Client: I want to understand a site where a loop runs into a helix and an isoleucine sits among lysines and arginines. The target is a group 1 glycosyl transferase from Nonlabens, one of the enzymes that attach sugars to other molecules. The binder is a 92-residue miniprotein.

Target sequence: MRILQIIDSLHPGGAERMAVQIANALTEKVELSALCCTREEGVLKEQLDNEVAYRFANRKGRIGISGIARMHKFVQNLKITHIHAHGTSCYTAFLLKILNPHLKLIWHDHYGNAEMLDQRPTRLLRIMAKKMDAIIVVNEQLERWARQLKPKGNVFFLANFSVKDSIFPETEDRIPGNHSQRVVCLANLRPQKNHPMLLEVWRDIVSLHPDWSLLLVGMDFQDQYSQNLQKFITQNQLQDRVFMLGTRTDVADILKQCQIGVLSSKSEGLPLSLLEYGNAGLPVVATNVGACKQVIGDDGFIAELESPSVFKKYLLDLINDPALRSEIGLKFQKRIEKKYSQQPYLTTLSQIYSSL

Starting binder: MSEDEMDQRYFNLILHRILTNQLDAMKKGKIGNGNHKEEAEAFEEPMEEAYEKIKNEDFDGAADILFDIAEELAEIFPEMDEFGSKEALKIL

Folding the sequences together gives this model.
Amino acid sequence: MRILQIIDSLHPGGAERMAVQIANALTEKVELSALCCTREEGVLKEQLDNEVAYRFANRKGRIGISGIARMHKFVQNLKITHIHAHGTSCYTAFLLKILNPHLKLIWHDHYGNAEMLDQRPTRLLRIMAKKMDAIIVVNEQLERWARQLKPKGNVFFLANFSVKDSIFPETEDRIPGNHSQRVVCLANLRPQKNHPMLLEVWRDIVSLHPDWSLLLVGMDFQDQYSQNLQKFITQNQLQDRVFMLGTRTDVADILKQCQIGVLSSKSEGLPLSLLEYGNAGLPVVATNVGACKQVIGDDGFIAELESPSVFKKYLLDLINDPALRSEIGLKFQKRIEKKYSQQPYLTTLSQIYSSL
Amino acid sequence: MSEDEMDQRYFNLILHRILTNQLDAMKKGKIGNGNHKEEAEAFEEPMEEAYEKIKNEDFDGAADILFDIAEELAEIFPEMDEFGSKEALKIL
Repeated sequence: MRILQIIDSLHPGGAERMAVQIANALTEKVELSALCCTREEGVLKEQLDNEVAYRFANRKGRIGISGIARMHKFVQNLKITHIHAHGTSCYTAFLLKILNPHLKLIWHDHYGNAEMLDQRPTRLLRIMAKKMDAIIVVNEQLERWARQLKPKGNVFFLANFSVKDSIFPETEDRIPGNHSQRVVCLANLRPQKNHPMLLEVWRDIVSLHPDWSLLLVGMDFQDQYSQNLQKFITQNQLQDRVFMLGTRTDVADILKQCQIGVLSSKSEGLPLSLLEYGNAGLPVVATNVGACKQVIGDDGFIAELESPSVFKKYLLDLINDPALRSEIGLKFQKRIEKKYSQQPYLTTLSQIYSSL
Repeated sequence: MSEDEMDQRYFNLILHRILTNQLDAMKKGKIGNGNHKEEAEAFEEPMEEAYEKIKNEDFDGAADILFDIAEELAEIFPEMDEFGSKEALKIL
């Protein structure tokens, strides 16, 4: 099998990391592993294994014929057998499938707004689904939704994995906060990550635990959402205890220096942040959205989105009890290693590819 | 003809139409500065070859020619990728 991953962007994100991780991992499993970035290159390109054949299509505009031409040539030159399209790249992959009907087309739906599925446009997706030999989804809500598209092939639920031994640089600078008193939120600064709720909770916590710090790690778009977070921090005198670190490449090293992982999202697919927390052995508190409860199971704390007081209570329980942190962190780590490791994922994915 | 083959034919005809519109714009001086008639005329023979391949159901051969033309035009005029697609899509 000769497998091409297609993704629209290589800027940091969940779908983008999965595409790169799959491409890298497949180098040992298939005859050829390739990745095509269609529209915007990014820092994740640097994490591609040298054995992964890479092409930037530079597709511009609504159709972008020359970009499609570059991809078609890449597919032909490499004798690609399977196209695995991530997220919105399904539109490009659909055109390639029309032009090359012998290709097997897999669409991997990473939709991050699982709670808003009723509002998701479906007209074009239903047309394209008739050419999809498989659809991979990241949670059970998406599985039911995707079956309604009546695709040509089957719908498969396949939870994400995280690479435990990544080749990320070590932390060069000292991270803020007191040793052994750090809570981390690993999420880009987007409205669906619901940082305002987390900051309100933290304001109450800091009055009880003034030595604890909150680290916000993730891309800062320097937009109105980011400005509102900065205003909240300033207005509530949190500048010495809440730190916005931006985009980091040393995430694994940062997590080793933290004690509690949190995710306050109001919408998720399957958040890779939880897998990274588990691999780092962090106890977690998360909202019950997307696959968060499925990932955490009984080995962490889940609060309903409408119950920030319960979220606060769980976070305080972990702050107040180092033995509880260690116990839950170890349980969560073992769960992630058992259920979300690379080898079981690749075994299932290879079976999907071979079944087509 | 199978459904897949009908889809291939249809999309090759759309690609051919888009490139025809792009070449016509070059001849009429609507892209870049000045008239590019001689440059556009250099593509007439491969465009005719691609159309004959579509008629003969050689869709892979047609697509190869059309995509080579598309890449060459975009190298000459980077704005070319946006030109001509609106009107070709209206025929759909």

Consultant: That isoleucine is the target's Ile65. In the starting model, the binder's Leu15, Ile18, Phe67 and Ala70 all pack on it. Phe11 reaches the greasy patch of Leu95, Ile98 and Leu99 nearby. Around these, acids on the binder meet the target's polar and basic groups: Asp4 and Asp7 pair with Lys131, Asp68 and Glu71 with Lys73, and Asp81 hydrogen-bonds to Ser66. The structures are computed, and every effect on binding comes from a structure prediction model's scoring of the interface; nothing here is measured.

Client: Take a variant with three mutations. Ile18 to Met is in helix 1, where Ile18 packs on Ile65. Asp64 to Tyr and Phe67 to Gln are in helix 3, where Asp64 only grazes His72 and Phe67 covers Ile65, Ile68, Ala69, His72 and Leu99. Is the interaction with the target likely to be reinforced by these changes?

Consultant: No, it is likely undermined, and by a large margin. The model finds no placement it trusts, so no new contacts can be read. Polar Gln67 is probably a poor substitute for a greasy ring on this patch, but with three mutations together the blame can't be assigned. The starting binder remains the working design.

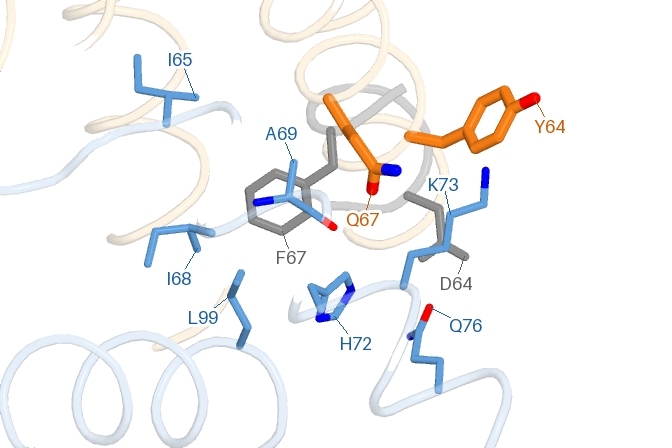
Phe67 to Gln and Asp64 to Tyr, with the old side chains in gray, the new ones in orange and target residues including Ile65, Ala69, His72 and Leu99 in blue. Here and below, any dashes link polar atoms that lie close in one sampled model; only those that persist from model to model count as bonds in the text.

Client: Next, from that same starting binder: Glu49 to Lys in helix 2, Asp64 to Asn in helix 3 and Ser85 to Asp in helix 4. Glu49 has no steady contact, Asp64 grazes His72, and Ser85 packs on Ile63. Would you be able to tell me whether this damages the interface between the binder and the target?

Consultant: It doesn't; it likely benefits binding. Asn64 now hydrogen-bonds to His72. The side chain of Asp85 hydrogen-bonds to the backbone of Arg62, Ile63 and Gly64 while still packing on Ile63. Lys49 touches nothing steadily. A short acid plausibly suits the exposed backbone of that loop, though the three mutations share the credit. All three join the working design.

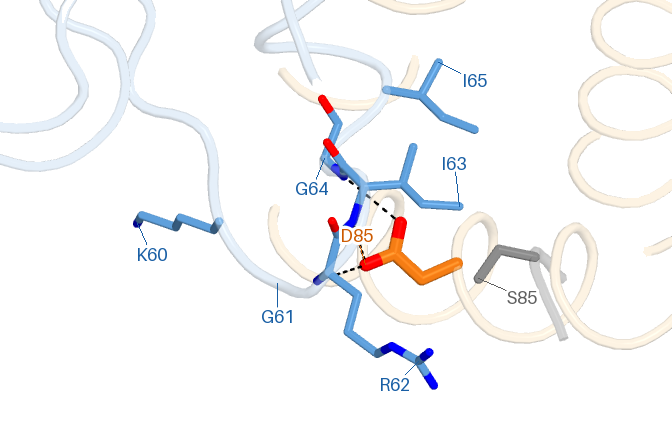
Ser85 to Asp beside the target loop, with Arg62, Ile63 and Gly64 drawn.

Client: One mutation this time, Asp81 to Lys in helix 4. Asp81 packs on Gly64 and Ser66, and its side chain hydrogen-bonds to both the backbone and the side chain of Ser66. Suppose the lysine were present. Would this binder become a poorer binder of the target?

Consultant: Yes, a much poorer one, by prediction. The modelled complex loses any reliable arrangement, so lysine's own contacts are unknown. A long, positively charged side chain probably can't stand in for the short acid at Ser66. The working design keeps Asp81.

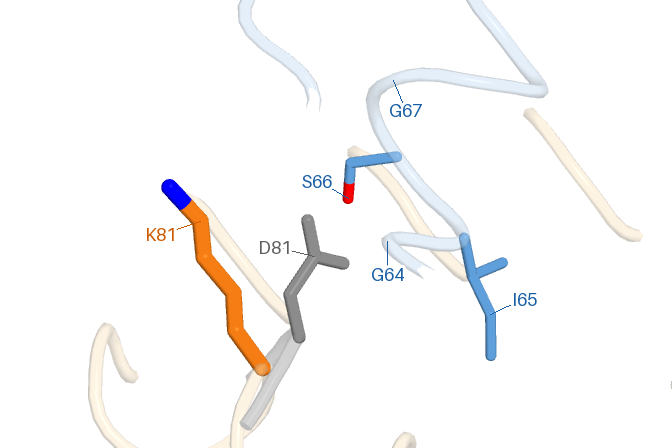
Asp81 to Lys, with target residues Gly64, Ile65, Ser66 and Gly67.

Client: Now Tyr10 to Met and Asn21 to Ala, both in helix 1. Neither old residue has a steady contact with the target. Say whether the pair raises predicted binding.

Consultant: It does. Met10 and Ala21 don't touch the target steadily either. The shifts are elsewhere: Leu15 now packs on Ile65, and Glu71 packs on Ala69 and Lys73 but gives up a salt bridge to Arg55 that it had gained in the previous improvement. These contacts don't really explain the gain, and the two mutations can't be separated. Both are carried forward.

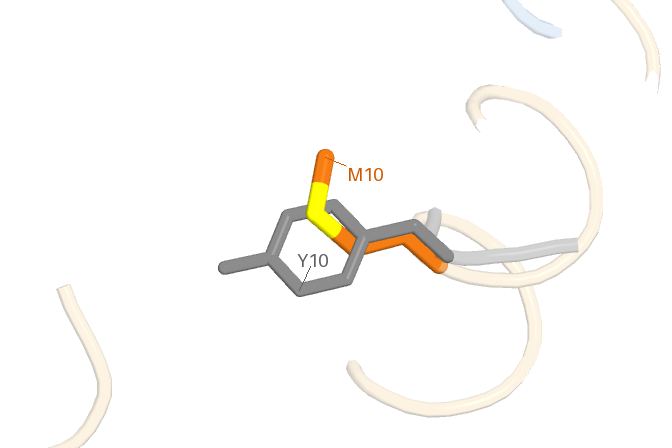
Tyr10 to Met in helix 1, with no target residue close enough to be drawn.

Client: Back to helix 3, with Phe67 to Leu alone. In the working design, Phe67 packs on Ile68, Ala69, His72 and Leu99. Does this mutation do anything to binding at all?

Consultant: Yes, the prediction is that it strengthens it. Leu67 holds on to Ala69, His72 and Leu99 and lets go of Ile68. Ala70 packs on Ile65 again, while Glu71 loses its packing on Ala69 and Lys73. The smaller greasy side chain may simply fit better here, though the contact changes are mixed. Leu67 enters the working design.

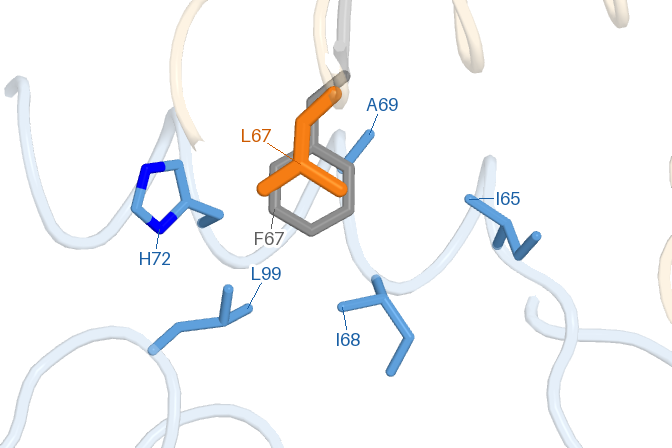
Phe67 to Leu, with target residues Ile65, Ile68, Ala69, His72 and Leu99.

Client: What about Asp81 to Phe? Asp81 still packs on Gly64 and Ser66 and hydrogen-bonds to Ser66. Tell me if the mutation compromises binding.

Consultant: Yes, binding is expected to be badly compromised. Phe81 packs on Lys60 and Gly61 instead, and Asp85 also leans on Gly61 and Arg62. In helix 1, Gln8 loses its hydrogen bond to the backbone of Leu99. A phenylalanine side chain can't hydrogen-bond to Ser66, which is the likeliest reason. Asp81 stays.

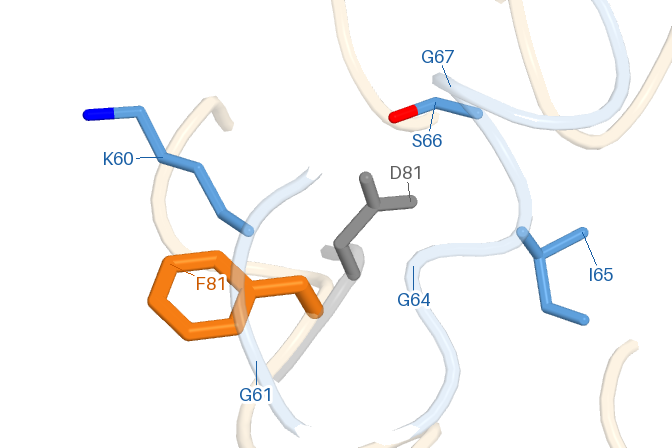
Asp81 to Phe, with target residues Lys60, Gly61, Gly64 and Ser66 among those drawn.

Client: Three together: Asp4 to Tyr in helix 1, Ala74 to Ser in helix 3 and Asp85 to Tyr in helix 4. Asp4 packs on Pro101 and pairs with Lys131, Ala74 grazes Ser66, and Asp85 holds the loop backbone and packs on Ile63. Is the interaction likely to be reinforced?

Consultant: No, the model expects it to be heavily undermined, even though new contacts form. Tyr4 packs on Pro101 and Lys131 and hydrogen-bonds to Lys152, and Ser74 hydrogen-bonds to Ser66. Tyr85 packs on Arg62 and Ile63 but makes none of the loop hydrogen bonds. Phe11 also loses Leu95. Two acids are gone from a basic site, which may matter most, but the mutations can't be told apart. The working design is unchanged.

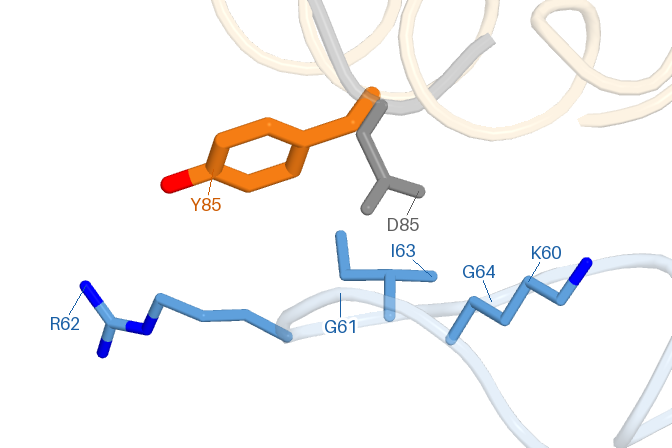
Asp85 to Tyr at the target loop, with Lys60, Gly61, Arg62, Ile63 and Gly64.

Client: Then Leu67 to Tyr with Asp85 to Lys. Leu67 packs on Ala69, His72 and Leu99; Asp85 has its loop hydrogen bonds and Ile63. Does this pair damage the interface?

Consultant: Yes, predicted binding suffers severely, and there is no dependable pose from which to read contacts. Lysine at 85 swaps an acid for a base close to Arg62, a plausible source of repulsion. Tyr67 may contribute too. Neither is kept.

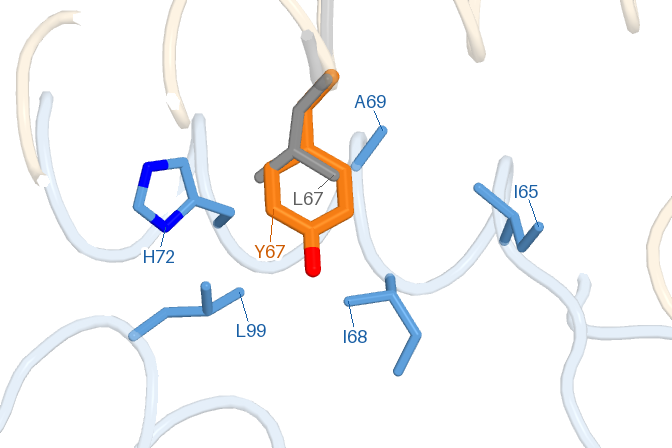
Leu67 to Tyr, with target residues Ile65, Ile68, Ala69, His72 and Leu99.

Client: Another triple: Phe11 to Asp in helix 1, and Asp85 to Glu and Leu89 to Lys in helix 4. Phe11 packs on Leu95, Ile98 and Leu99, Asp85 binds the loop, and Leu89 now only grazes Arg62. Suppose all three were present. Would this be a poorer binder?

Consultant: Yes, a far poorer one as modelled, with the interface too uncertain to describe. A charged Asp11 facing three greasy residues is the most obvious liability. Glu85 keeps the negative charge on a longer side chain, and its own effect can't be isolated here. The working design stands.

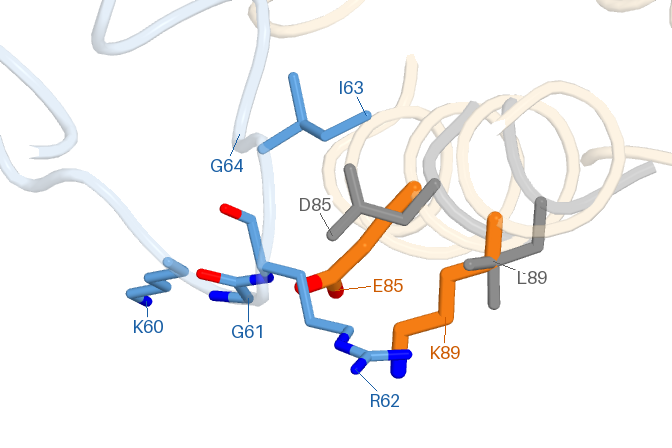
Asp85 to Glu and Leu89 to Lys, with the variant laid onto the earlier design's pose and target residues Lys60 to Gly64 drawn.

Client: Can we look at position 85 alone, with Asp85 to Leu? The aspartate hydrogen-bonds to the backbone of Arg62, Ile63 and Gly64 and packs on Ile63. Say whether leucine raises binding.

Consultant: It doesn't; predicted binding drops, plainly but less drastically than in the previous variant. Leu85 still packs on Ile63, yet all the loop hydrogen bonds vanish. Since this is a single mutation, it suggests that the acid's polar contacts count for more than extra grease. Asp85 stays.

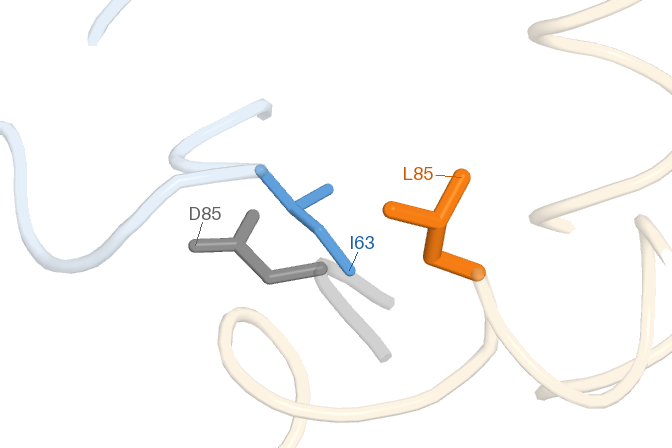
Asp85 to Leu near the target's Ile63, with the old binder laid onto the new pose.

Client: In helix 3, consider Asn64 to Glu and Glu75 to Asp. Asn64 hydrogen-bonds to His72, and Glu75 has no steady contact. Does the pair do anything to binding at all?

Consultant: Not really; the prediction is about neutral. Glu64 loses the bond to His72 and finds no steady replacement, Asp75 touches nothing steadily, and Phe11 loses Leu95. The His72 hydrogen bond may therefore add little, although a hidden gain from the other mutation can't be excluded. The working design keeps Asn64 and Glu75.

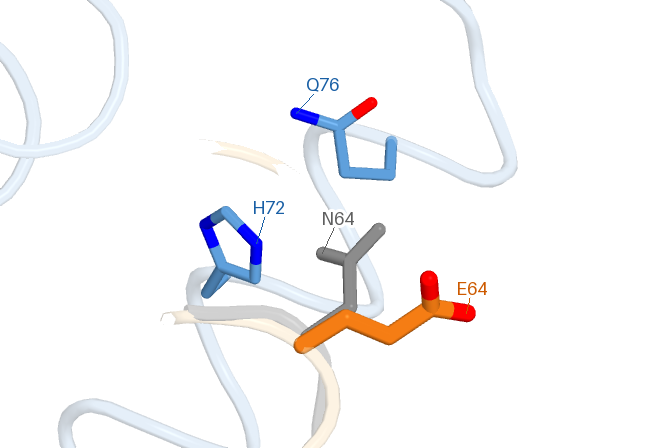
Asn64 to Glu, with target residues His72 and Gln76.

Client: Now three larger side chains: Asn12 to Trp in helix 1, with Asp60 to Tyr and Ala70 to Leu in helix 3. Asn12 and Asp60 each graze Leu99, and Ala70 packs on Ile65. Tell me if this compromises binding.

Consultant: Yes, severely, according to the model, which can't place the partners with any confidence. Added bulk in places that were already close to the target may crowd the interface, but which mutation does the harm is unknown. None is adopted.

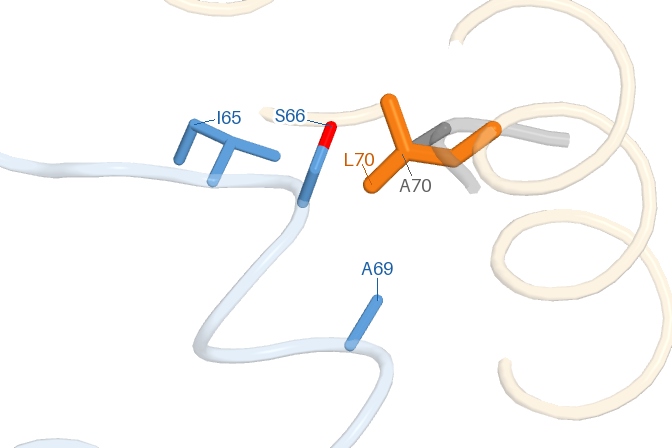
Ala70 to Leu, with target residues Ile65, Ser66 and Ala69.

Client: Position 81 again, now Asp81 to Trp. The aspartate has the same packing on Gly64 and Ser66 and the same hydrogen bonds to Ser66. Is the interaction likely to be reinforced?

Consultant: No, it is likely undermined, again by a wide margin. Trp81 packs on Lys60 and Gly61. Asp85 picks up Gly61 and Arg62 but loses its hydrogen bond to the backbone of Gly64, while Ala88 gains Ile63. More packing doesn't appear to make up for the lost acid. Asp81 remains.

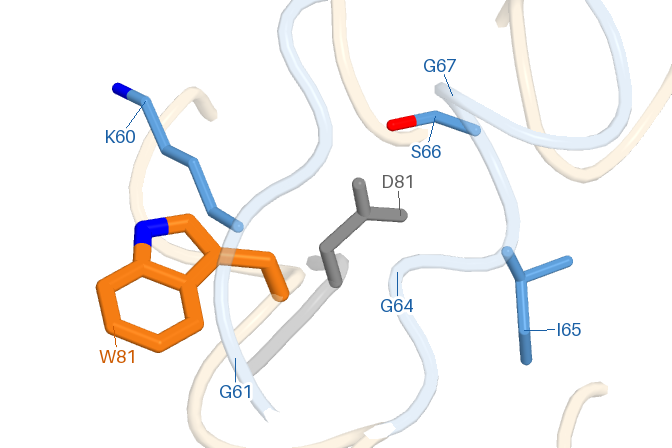
Asp81 to Trp, with target residues Lys60, Gly61, Gly64 and Ser66 among those drawn.

Client: Consider Phe11 to Glu and Asn12 to His in helix 1, plus Asp81 to Gln in helix 4. Phe11 covers Leu95, Ile98 and Leu99, Asn12 grazes Leu99, and Asp81 binds Ser66. Does this damage the interface?

Consultant: Yes, binding likely suffers a great deal, and no trustworthy contacts emerge. Glu11 puts a charge against a greasy patch, and Gln81 is longer and uncharged where a short acid sat. Either could be responsible. The working design is untouched.

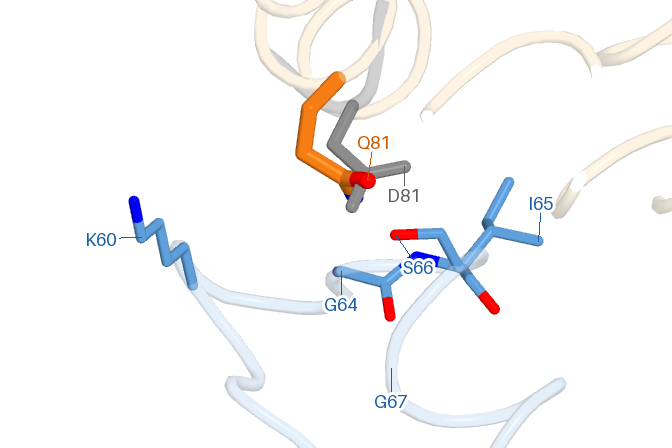
Asp81 to Gln, with the variant laid onto the earlier design's pose and target residues including Lys60, Gly64 and Ser66.

Client: A gentler-looking set: Phe11 to Leu, Leu67 to Met and Leu89 to Ile. Phe11 packs on Leu95, Ile98 and Leu99, Leu67 on Ala69, His72 and Leu99, and Leu89 grazes Arg62. Would this make a poorer binder?

Consultant: No, one predicted to be about as good as before. Leu11 keeps Ile98 and Leu99, Met67 packs on Ile68, Ala69 and His72, and Ile89 still grazes Arg62. Gln8 gains Leu99, while Ala70 loses Ile65. Each swap trades one greasy side chain for another, which probably explains the tolerance. With no gain, the working design is retained.

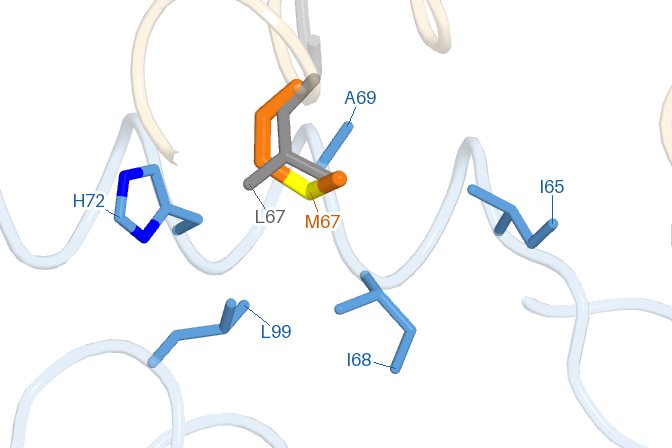
Leu67 to Met, with target residues Ile65, Ile68, Ala69, His72 and Leu99.

Client: And Phe11 to Asn, Leu67 to Phe and Glu71 to Gly? Phe11 and Leu67 have the contacts you just started from, and Glu71 packs on Arg70 and pairs with Lys73. Say whether this raises binding.

Consultant: It doesn't; it is predicted to lower it greatly, and the pose is lost. Polar Asn11 on the greasy patch and the missing charge at 71 are both plausible causes, but they can't be separated. The working design stays as it was.

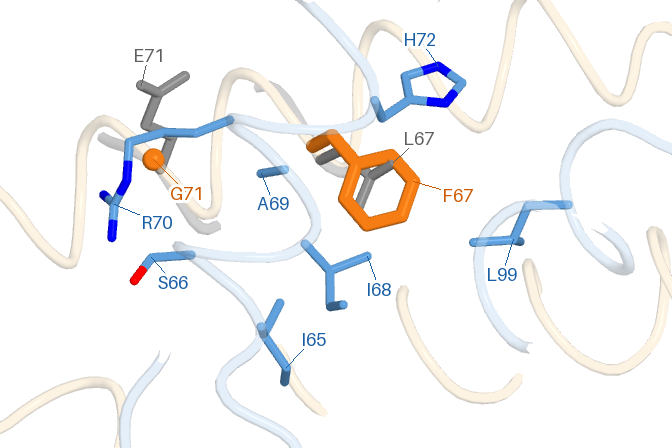
Leu67 to Phe and Glu71 to Gly, with target residues including Ala69, Arg70, His72 and Leu99.

Client: So where does the working design end up?

Consultant: It is the starting binder with Tyr10 to Met, Asn21 to Ala, Glu49 to Lys, Asp64 to Asn, Phe67 to Leu and Ser85 to Asp. It is the best overall, predicted to be far better than the start, with a confidently modelled interface.

Final binder: MSEDEMDQRMFNLILHRILTAQLDAMKKGKIGNGNHKEEAEAFEEPMEKAYEKIKNEDFDGAANILLDIAEELAEIFPEMDEFGDKEALKIL

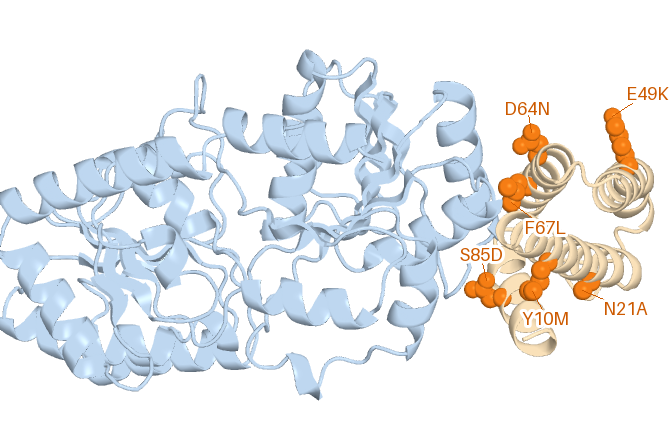
The whole final complex, with the target in pale blue, the binder in pale orange and the side chains that differ from the start as orange spheres.

Client: What does this target want from a binder?

Consultant: The predictions favor a greasy core edged with acids. Position 81 gives the clearest lesson: keep aspartate for Ser66, since lysine, phenylalanine and tryptophan each do great harm alone. Position 85 also favors aspartate, for the loop backbone at Arg62 to Gly64; leucine alone is worse, and tyrosine, lysine and glutamate appear only in failing combinations.

Position 67 wants a greasy side chain of moderate size. Leucine beats phenylalanine in a direct swap, and methionine is tolerated in company; glutamine and tyrosine are best avoided, though neither is tested alone. Position 11 should stay greasy for Ile98 and Leu99: leucine holds up within a neutral set, while aspartate, glutamate and asparagine occur only in sets that fare far worse.

Leu15, Ile18 and Ala70 cover Ile65, and bulk at 70 looks risky without being proven so. Acids at 4, 7 and 71 suit Lys131 and Lys73, but changes at 4 and 71 come only in mixtures, and 7 is never changed. The bond from Asn64 to His72 seems optional. Lastly, the gain from positions 10 and 21, which touch nothing steadily, is a reminder that contacts don't explain everything.